# Substitutions in a minibinder against a Bacillus glutaredoxin family protein

The target is a glutaredoxin family protein from Bacillus.

Target sequence: MNKQITLYGHNGCSFCVKAKKWFEENRIDYINKDVTDEHARKEFEAYNADGIPLFVIKDNDKQTEEKIIGFTTTKLVEALSK

Starting binder sequence: GPKKTNLVLAIDNEEAGALALVPILETDSLETIKKKALAGLRRVSKPPKNEHFEVRVFDFKKRAYVGPPFIIENQ

The two are predicted to dock like this:
């Protein structure tokens, strides 16, 4: 799969911690952006997302970008299978 | 744009697997905070009526939750 995954969140969010663990257990590469950092917070706010974790999934082959709010394994498996 | 604030409401939504985030002002009344919390929760999902949700306040400057949590009800 030729996808780039960016996770916006922070360590005080249990769903964000679960998502990181799930990515690591399944050997899925991702970019972590901690929204308590000013630069990452500015990026996160530009998405106008209503919550965290926010996953931004770019498909380099299709030149598409999908945004997902919230971690469930179902949502991530579906997004990554497209 | 709006004045930058370091305070956000953080609302666990287990069904969505998400922490809804809602900016607030230090001067917001409790009534305004509760309205903002419900509006933000509804933007992330469609919560069942009469369900209770725990709300915390997160301070981006302190990188920590501040104050005790409180409960809101989706009426």
């Amino acid at each position: 799969m030729n996808k780039q995954i960016t996770l916006y969140g922070h360590n005080g969010c249990s769903f964000c911690v679960k998502a990181k663990k799930w990515f690591e257990e399944n050997r899925i590469d991702y970019i972590n952006k901690d929204v308590t950092d000013e630069h990452a917070r500015k990026e996160f706010e530009a998405y106008n997302a209503d919550g965290i974790p926010l996953f931004v999934i770019k498909d380099n082959d299709k030149q598409t970008e999908e945004k997902i709010i919230g971690f469930t394994t179902t949502k991530l498996v579906e997004a990554l299978s497209k | 744009g709006p004045k930058k604030t370091n305070l956000v409401l953080a609302i666990d939504n287990e069904e969505a697997g998400a922490l809804a985030l809602v900016p607030i002002l230090e001067t917001d009344s409790l009534e305004t905070i509760k309205k903002k919390a419900l509006a933000g929760l509804r933007r992330v999902s469609k919560p069942p009526k009469n369900e209770h949700f725990e709300v915390r306040v997160f301070d981006f400057k302190k990188r920590a939750y501040v104050g005790p949590p409180f409960i809101i009800e989706n009426q």

All structures and effects on binding described here are computed predictions, not laboratory measurements.

## The loop at position 60 and the second strand

Step 1 combines K4R and F60V in the starting binder. Both lie in loops: Lys4 has no stable target contact, while Phe60 rests against target Val35 and Arg41. The predicted effect on binding is negative, so the start remains the running best. Arg4 gains no stable contact, Val60 reaches only Arg41, and binder Phe58 loses target His10. The smaller side chain at 60 is the likelier cause, though this pair cannot establish that.

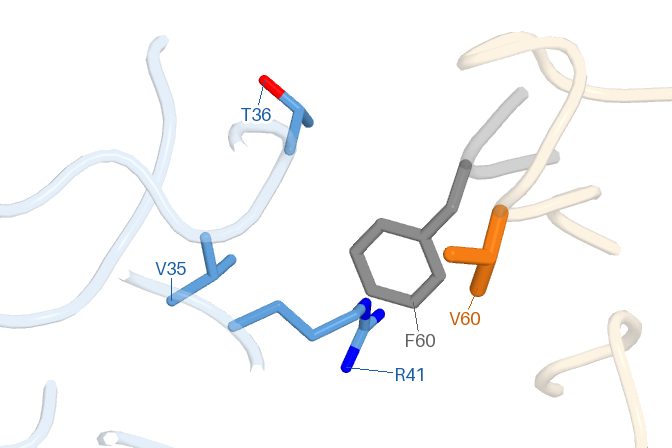
F60V, with the old side chain in gray, the new one in orange, and target Val35, Thr36 and Arg41 in blue. Only one of the repeated predictions is pictured each time, with dashes for its possible hydrogen bonds; the description keeps to bonds found in a majority of the models.

Step 2 makes G17L in the binder's second strand, where Gly17 forms a backbone-to-backbone hydrogen bond with target Phe71. Benchmarked against the running best, the variant ranks far lower for predicted binding. No reliable pose emerges. A side chain may be hard to accommodate where the backbones approach so closely.

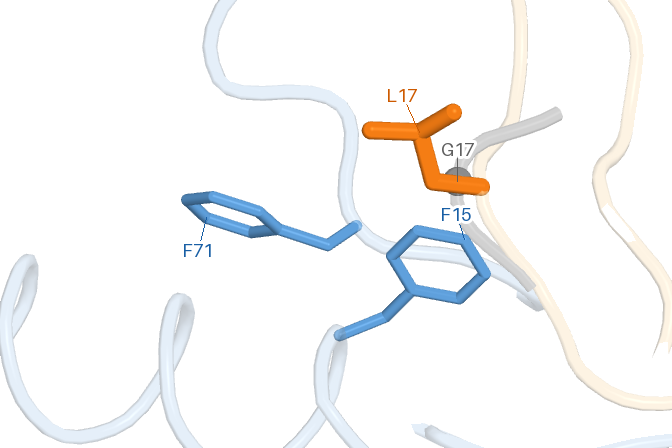
G17L beside target Phe15 and Phe71.

Step 3 pairs G17L with R63L. Arg63, in the binder's fourth strand, lies against target Thr36 and hydrogen-bonds to its backbone. For this variant, modelled binding probably deteriorates. Leu17 keeps the backbone bond and touches target Phe15 and Phe71, while Leu63 meets Thr36 without a hydrogen bond. Binder Asp12, Ala16 and Phe58 lose their respective contacts with target Phe15, Lys75 and His10, suggesting a shifted fit. The contacts do not explain why the loss is milder than with G17L alone.

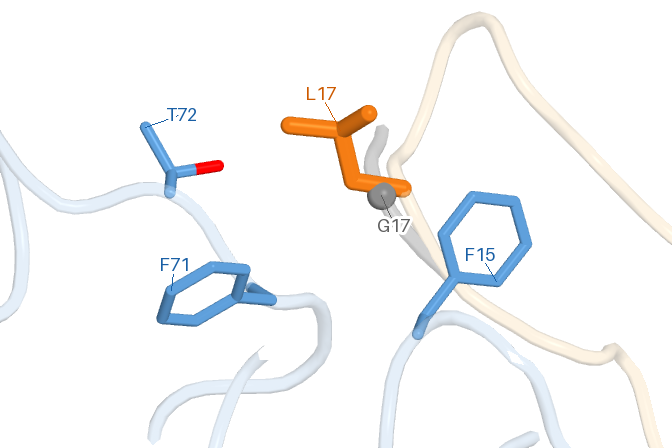
G17L with target Phe15, Phe71 and Thr72.

Step 4 tries G17F, placing an aromatic ring on the binder residue that pairs with target Phe71. Computationally, this variant binds very unfavorably compared with the running best. Its placement is uncertain, plausibly because the rigid ring crowds the paired backbones.

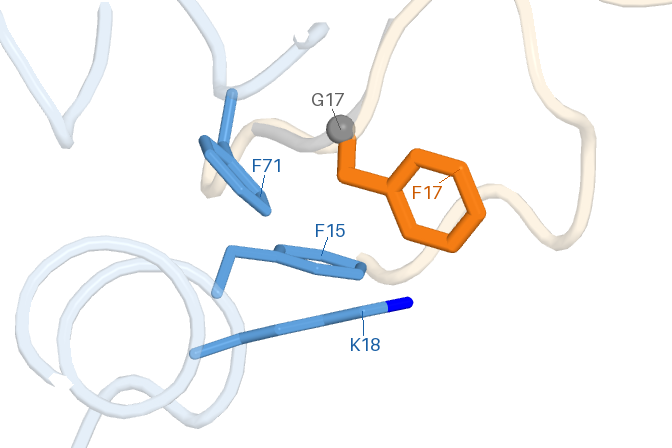
G17F with target Phe15, Lys18 and Phe71.

Step 5 introduces E15D and A18D. Binder Glu15, in a loop, grazes target Thr72, and Ala18, in the second strand, lightly touches target Phe15, Ile52, Pro53, Ile69 and Gly70. The expected effect on affinity is strongly detrimental, and no dependable complex is predicted. A carboxylate among the largely nonpolar neighbors of Ala18 could be costly, but neither substitution is tested alone.

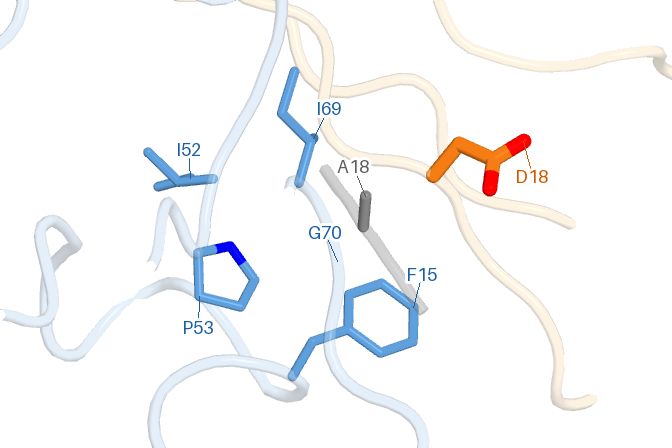
A18D laid onto the earlier design's pose, among target Phe15, Ile52, Pro53, Ile69 and Gly70.

Step 6 makes F60V alone, removing the ring that contacts target Val35 and Arg41. Its computed effect on binding is negative. Val60 again retains only Arg41, and binder Asp12 loses target Phe15. F60V is thus unfavorable without K4R, probably because valine is too short to span this patch.

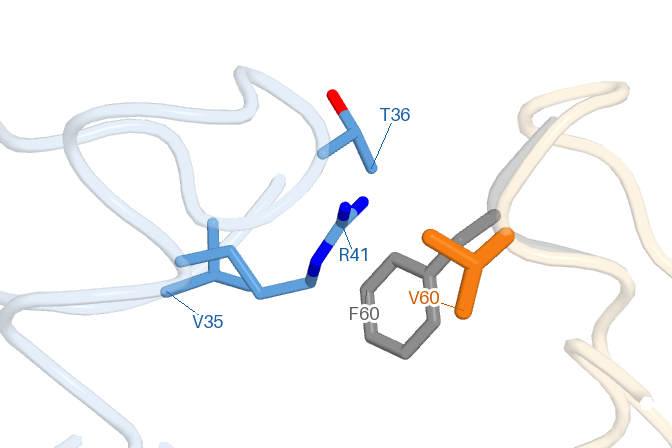
F60V with target Val35, Thr36 and Arg41.

Step 7 combines E15D, near target Thr72, with A18I, which enlarges the alanine facing the nonpolar patch around target Ile52. The variant ranks far below the running best for predicted binding and cannot be placed with confidence. Isoleucine suits the patch chemically, so space may be the limit, although the E15D shared with step 5 could account for both results.

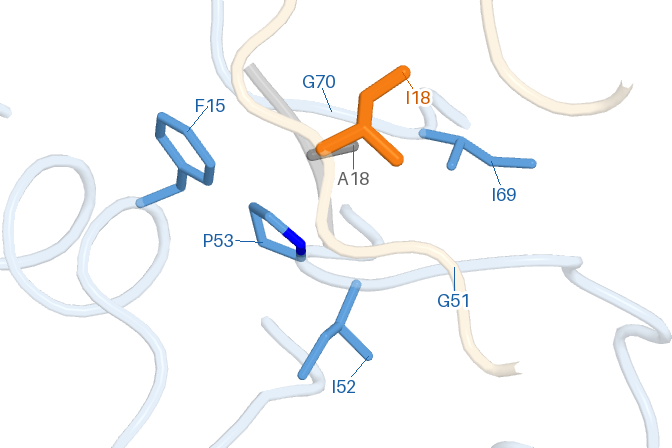
A18I among target Phe15, Gly51, Ile52, Pro53, Ile69 and Gly70.

Step 8 makes L19P in the second strand. Binder Leu19 sits against target Cys13 and Ile52, and its backbone hydrogen-bonds to that of Ile52. Modelled binding probably deteriorates sharply, and no trustworthy pose results. Proline lacks an amide hydrogen and restricts the backbone, so it likely disrupts the strand pairing.

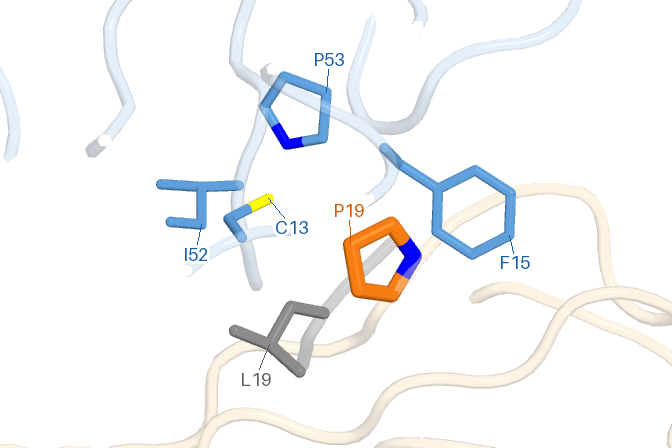
L19P with target Cys13, Phe15, Ile52 and Pro53.

Step 9 joins G17I, at the backbone bond to target Phe71, with R56Q in the third strand, where Arg56 brushes target Gly12. Computationally, the pair binds much less favorably than the running best. The pose is unresolved. Crowding at binder position 17 would fit the earlier steps, but R56Q may contribute.

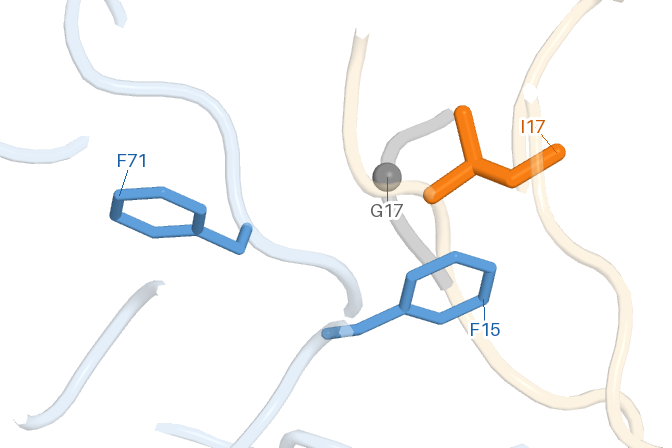
G17I beside target Phe15 and Phe71.

Step 10 makes F60Y, adding a hydroxyl to the binder ring that lies on target Val35 and Arg41. The expected effect on affinity is beneficial, and this variant replaces the start as the running best. Tyr60 keeps both contacts and adds target Thr36, although binder Arg63 loses its hydrogen bond to that residue's backbone. Tyrosine probably helps by preserving the aromatic surface while extending toward a polar neighbor.

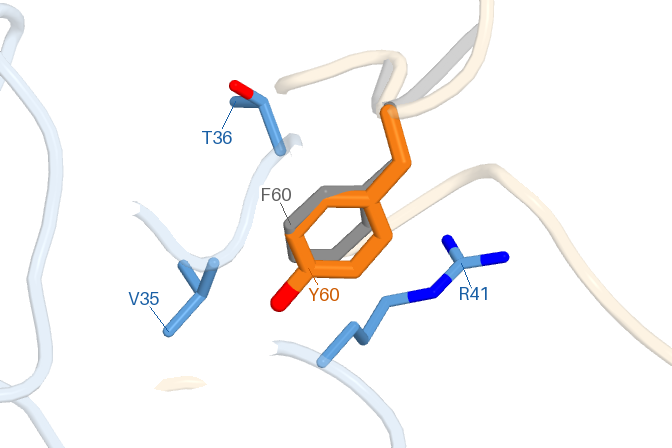
F60Y with target Val35, Thr36 and Arg41.

Step 11 applies Y60K to the new running best, replacing the ring that spans target Val35, Thr36 and Arg41. The predicted effect on binding is negative. Lys60 only skims target Glu45, binder Phe58 loses target His10 and Thr36, and binder Arg63 also leaves Thr36. A flexible, charged chain appears unable to hold this side of the interface together.

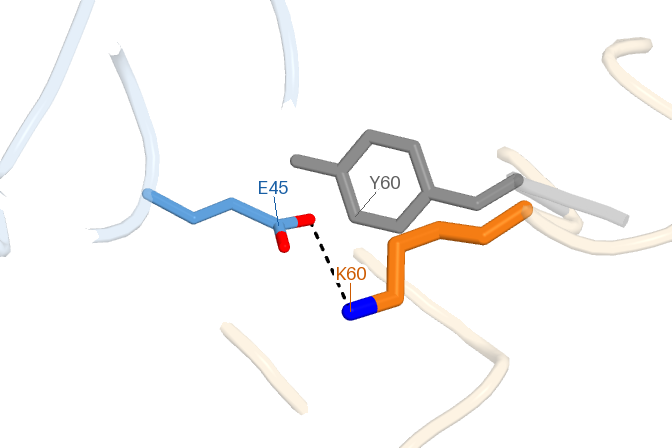
Y60K near target Glu45, with the old binder laid onto the new pose.

Step 12 combines A18W and Y60Q, changing the alanine close to target Ile52 and Pro53 and the tyrosine on target Val35, Thr36 and Arg41. Benchmarked against the running best, the variant ranks far lower for predicted binding. No credible complex is obtained. Tryptophan may overfill a tight space and glutamine gives up the ring, but their effects cannot be separated.

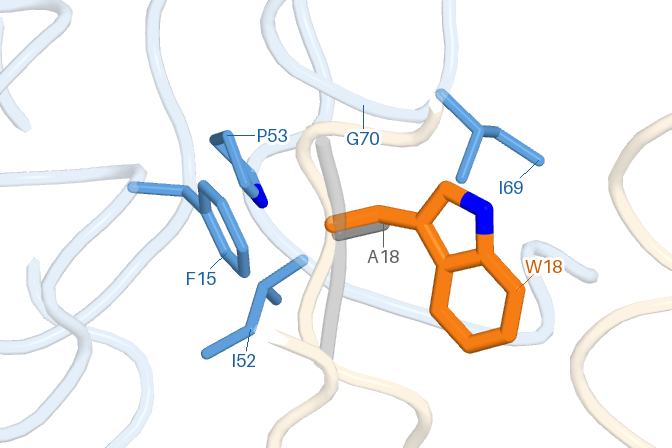
A18W among target Phe15, Ile52, Pro53, Ile69 and Gly70.

## The second and fourth strands

Step 13 tests G17I by itself on the running best, at the glycine paired with target Phe71. Modelled binding probably deteriorates greatly. Ile17 keeps the backbone bond and contacts target Gly70, Phe71 and Thr72. Binder Ala16 gains contact with target Phe15 as Glu14 loses it, and binder Tyr60 leaves target Thr36. The branched side chain seems to make its new contacts at the expense of the wider fit.

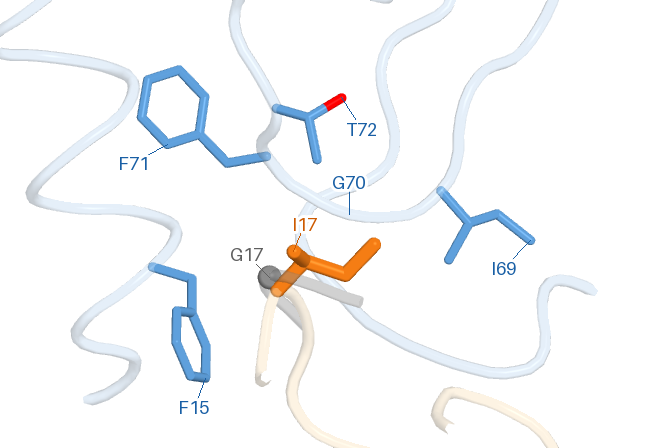
G17I with target Phe15, Ile69, Gly70, Phe71 and Thr72.

Step 14 makes R63Y in the fourth strand, where binder Arg63 still leans on target Thr36. Computationally, the variant binds far less favorably than the running best. Tyr63 maintains that contact, but binder Tyr60 loses target Val35. The new ring may displace Tyr60, or the positive charge may matter near target Asp37 and Glu38. The contacts alone do not explain so large a drop.

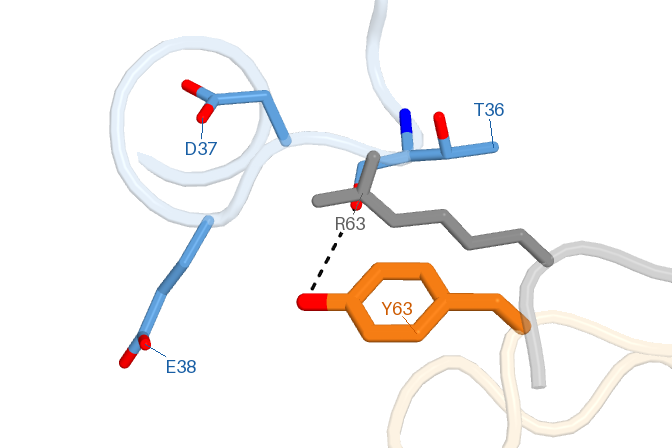
R63Y with target Thr36, Asp37 and Glu38.

Step 15 returns to G17L, opposite target Phe71, now in the binder carrying Tyr60. The expected effect on affinity is detrimental. Leu17 preserves the backbone bond and meets target Phe15 and Phe71, while binder Glu14 loses Phe15. Added nonpolar contact again seems a poor exchange for the close approach or backbone freedom that glycine allows.

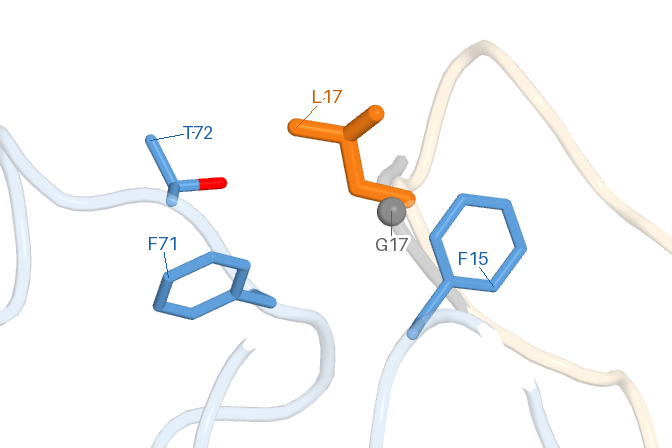
G17L beside target Phe15, Phe71 and Thr72.

## The first three strands

Step 16 makes N50G in the third strand, where binder Asn50 has no persistent contact with the target. The computed effect on binding is positive, and N50G joins F60Y in the running best. Gly50 makes no lasting contact either, so the interface offers no explanation. Glycine might ease a strained backbone conformation within the binder.

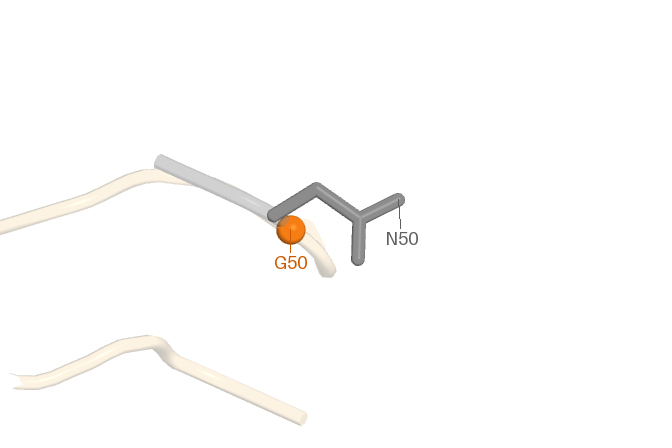
N50G, with no target residue close enough to be drawn.

Step 17 makes L19V in the second strand. In the running best, Leu19 contacts target Cys13, Phe15 and Ile52 and pairs with the Ile52 backbone. The variant ranks below the running best for predicted binding. Val19 retains the hydrogen bond, Cys13 and Phe15, but no longer nestles against Ile52, and binder Tyr65 loses its hydrogen bond and contact with target Gly12. Binder Glu14 gains a salt bridge to target Lys18, and binder Arg63 regains its bond to target Thr36. These polar gains apparently do not offset the shorter reach of valine.

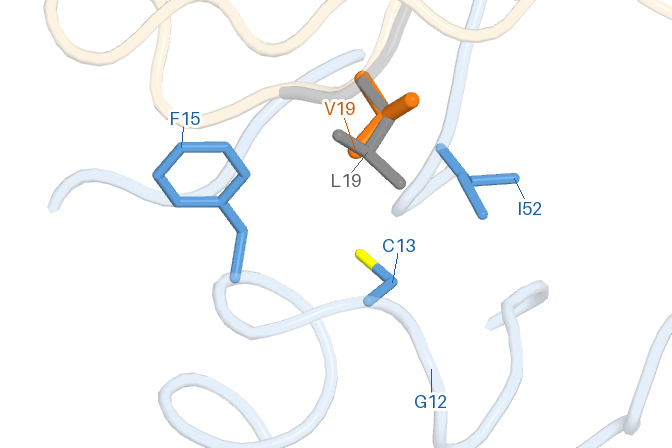
L19V with target Gly12, Cys13, Phe15 and Ile52.

Step 18 combines I11V and N13I in the first strand. Binder Ile11 has no stable target contact, and Asn13 only grazes target Phe15. Modelled binding probably improves, and both substitutions enter the running best. Val11 and Ile13 engage the target no more than their predecessors, and binder Ala16 loses its backbone hydrogen bond to target Lys75. The contacts do not explain the gain. Both new residues favor strands and may steady the fold, but neither can be credited alone.

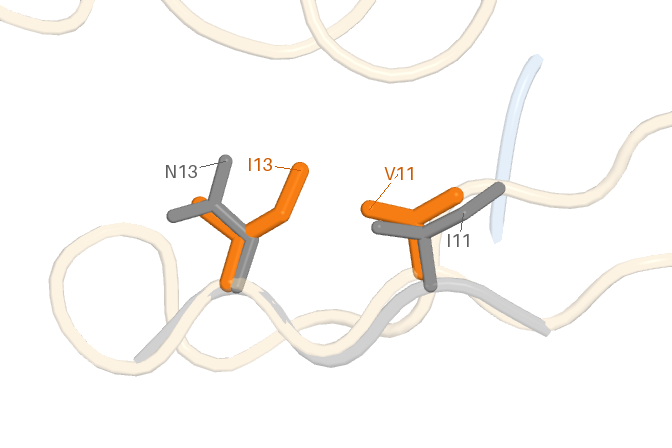
N13I and I11V, with no target residue near enough to be shown.

## The whole interface

The best design overall carries I11V, N13I, N50G and F60Y. It ranks far above the start for predicted binding, and its interface is modelled with confidence.

Final binder sequence: GPKKTNLVLAVDIEEAGALALVPILETDSLETIKKKALAGLRRVSKPPKGEHFEVRVFDYKKRAYVGPPFIIENQ

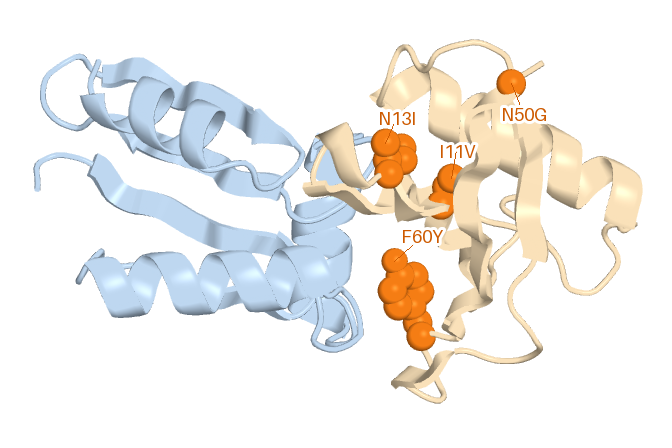
The final complex, with the target in pale blue, the binder in pale orange and the side chains that differ from the start as orange spheres.

The predictions favor a binder whose second strand pairs with the target backbone, through Gly17 to target Phe71, Leu19 to target Ile52 and Leu21 to target Asp50. Glycine is preferred at 17 over leucine, isoleucine and phenylalanine, even when a larger residue adds contacts. Leucine is preferred at 19 over valine and especially proline. Alanine is the safest choice at 18, although its replacements appear only alongside other substitutions.

Against target Val35, Thr36 and Arg41, the predictions favor an aromatic residue at binder position 60, with tyrosine ahead of phenylalanine, and they favor keeping arginine at 63. The best design also retains binder Thr5 at target Arg41, Asp12 and Glu14 at target Phe15, Phe58 at target His10 and Thr36, and Tyr65 at target Gly12. Binder Val44 and a salt-bridging Arg43 meet target Asp50. These supporting positions, like Leu21, are never varied, so their preferences remain open.

Positions with little or no target contact can also improve predicted binding. The changes to avoid, by these predictions, are bulk at binder position 17, a shorter or strand-breaking residue at 19, loss of the ring at 60, and tyrosine at 63.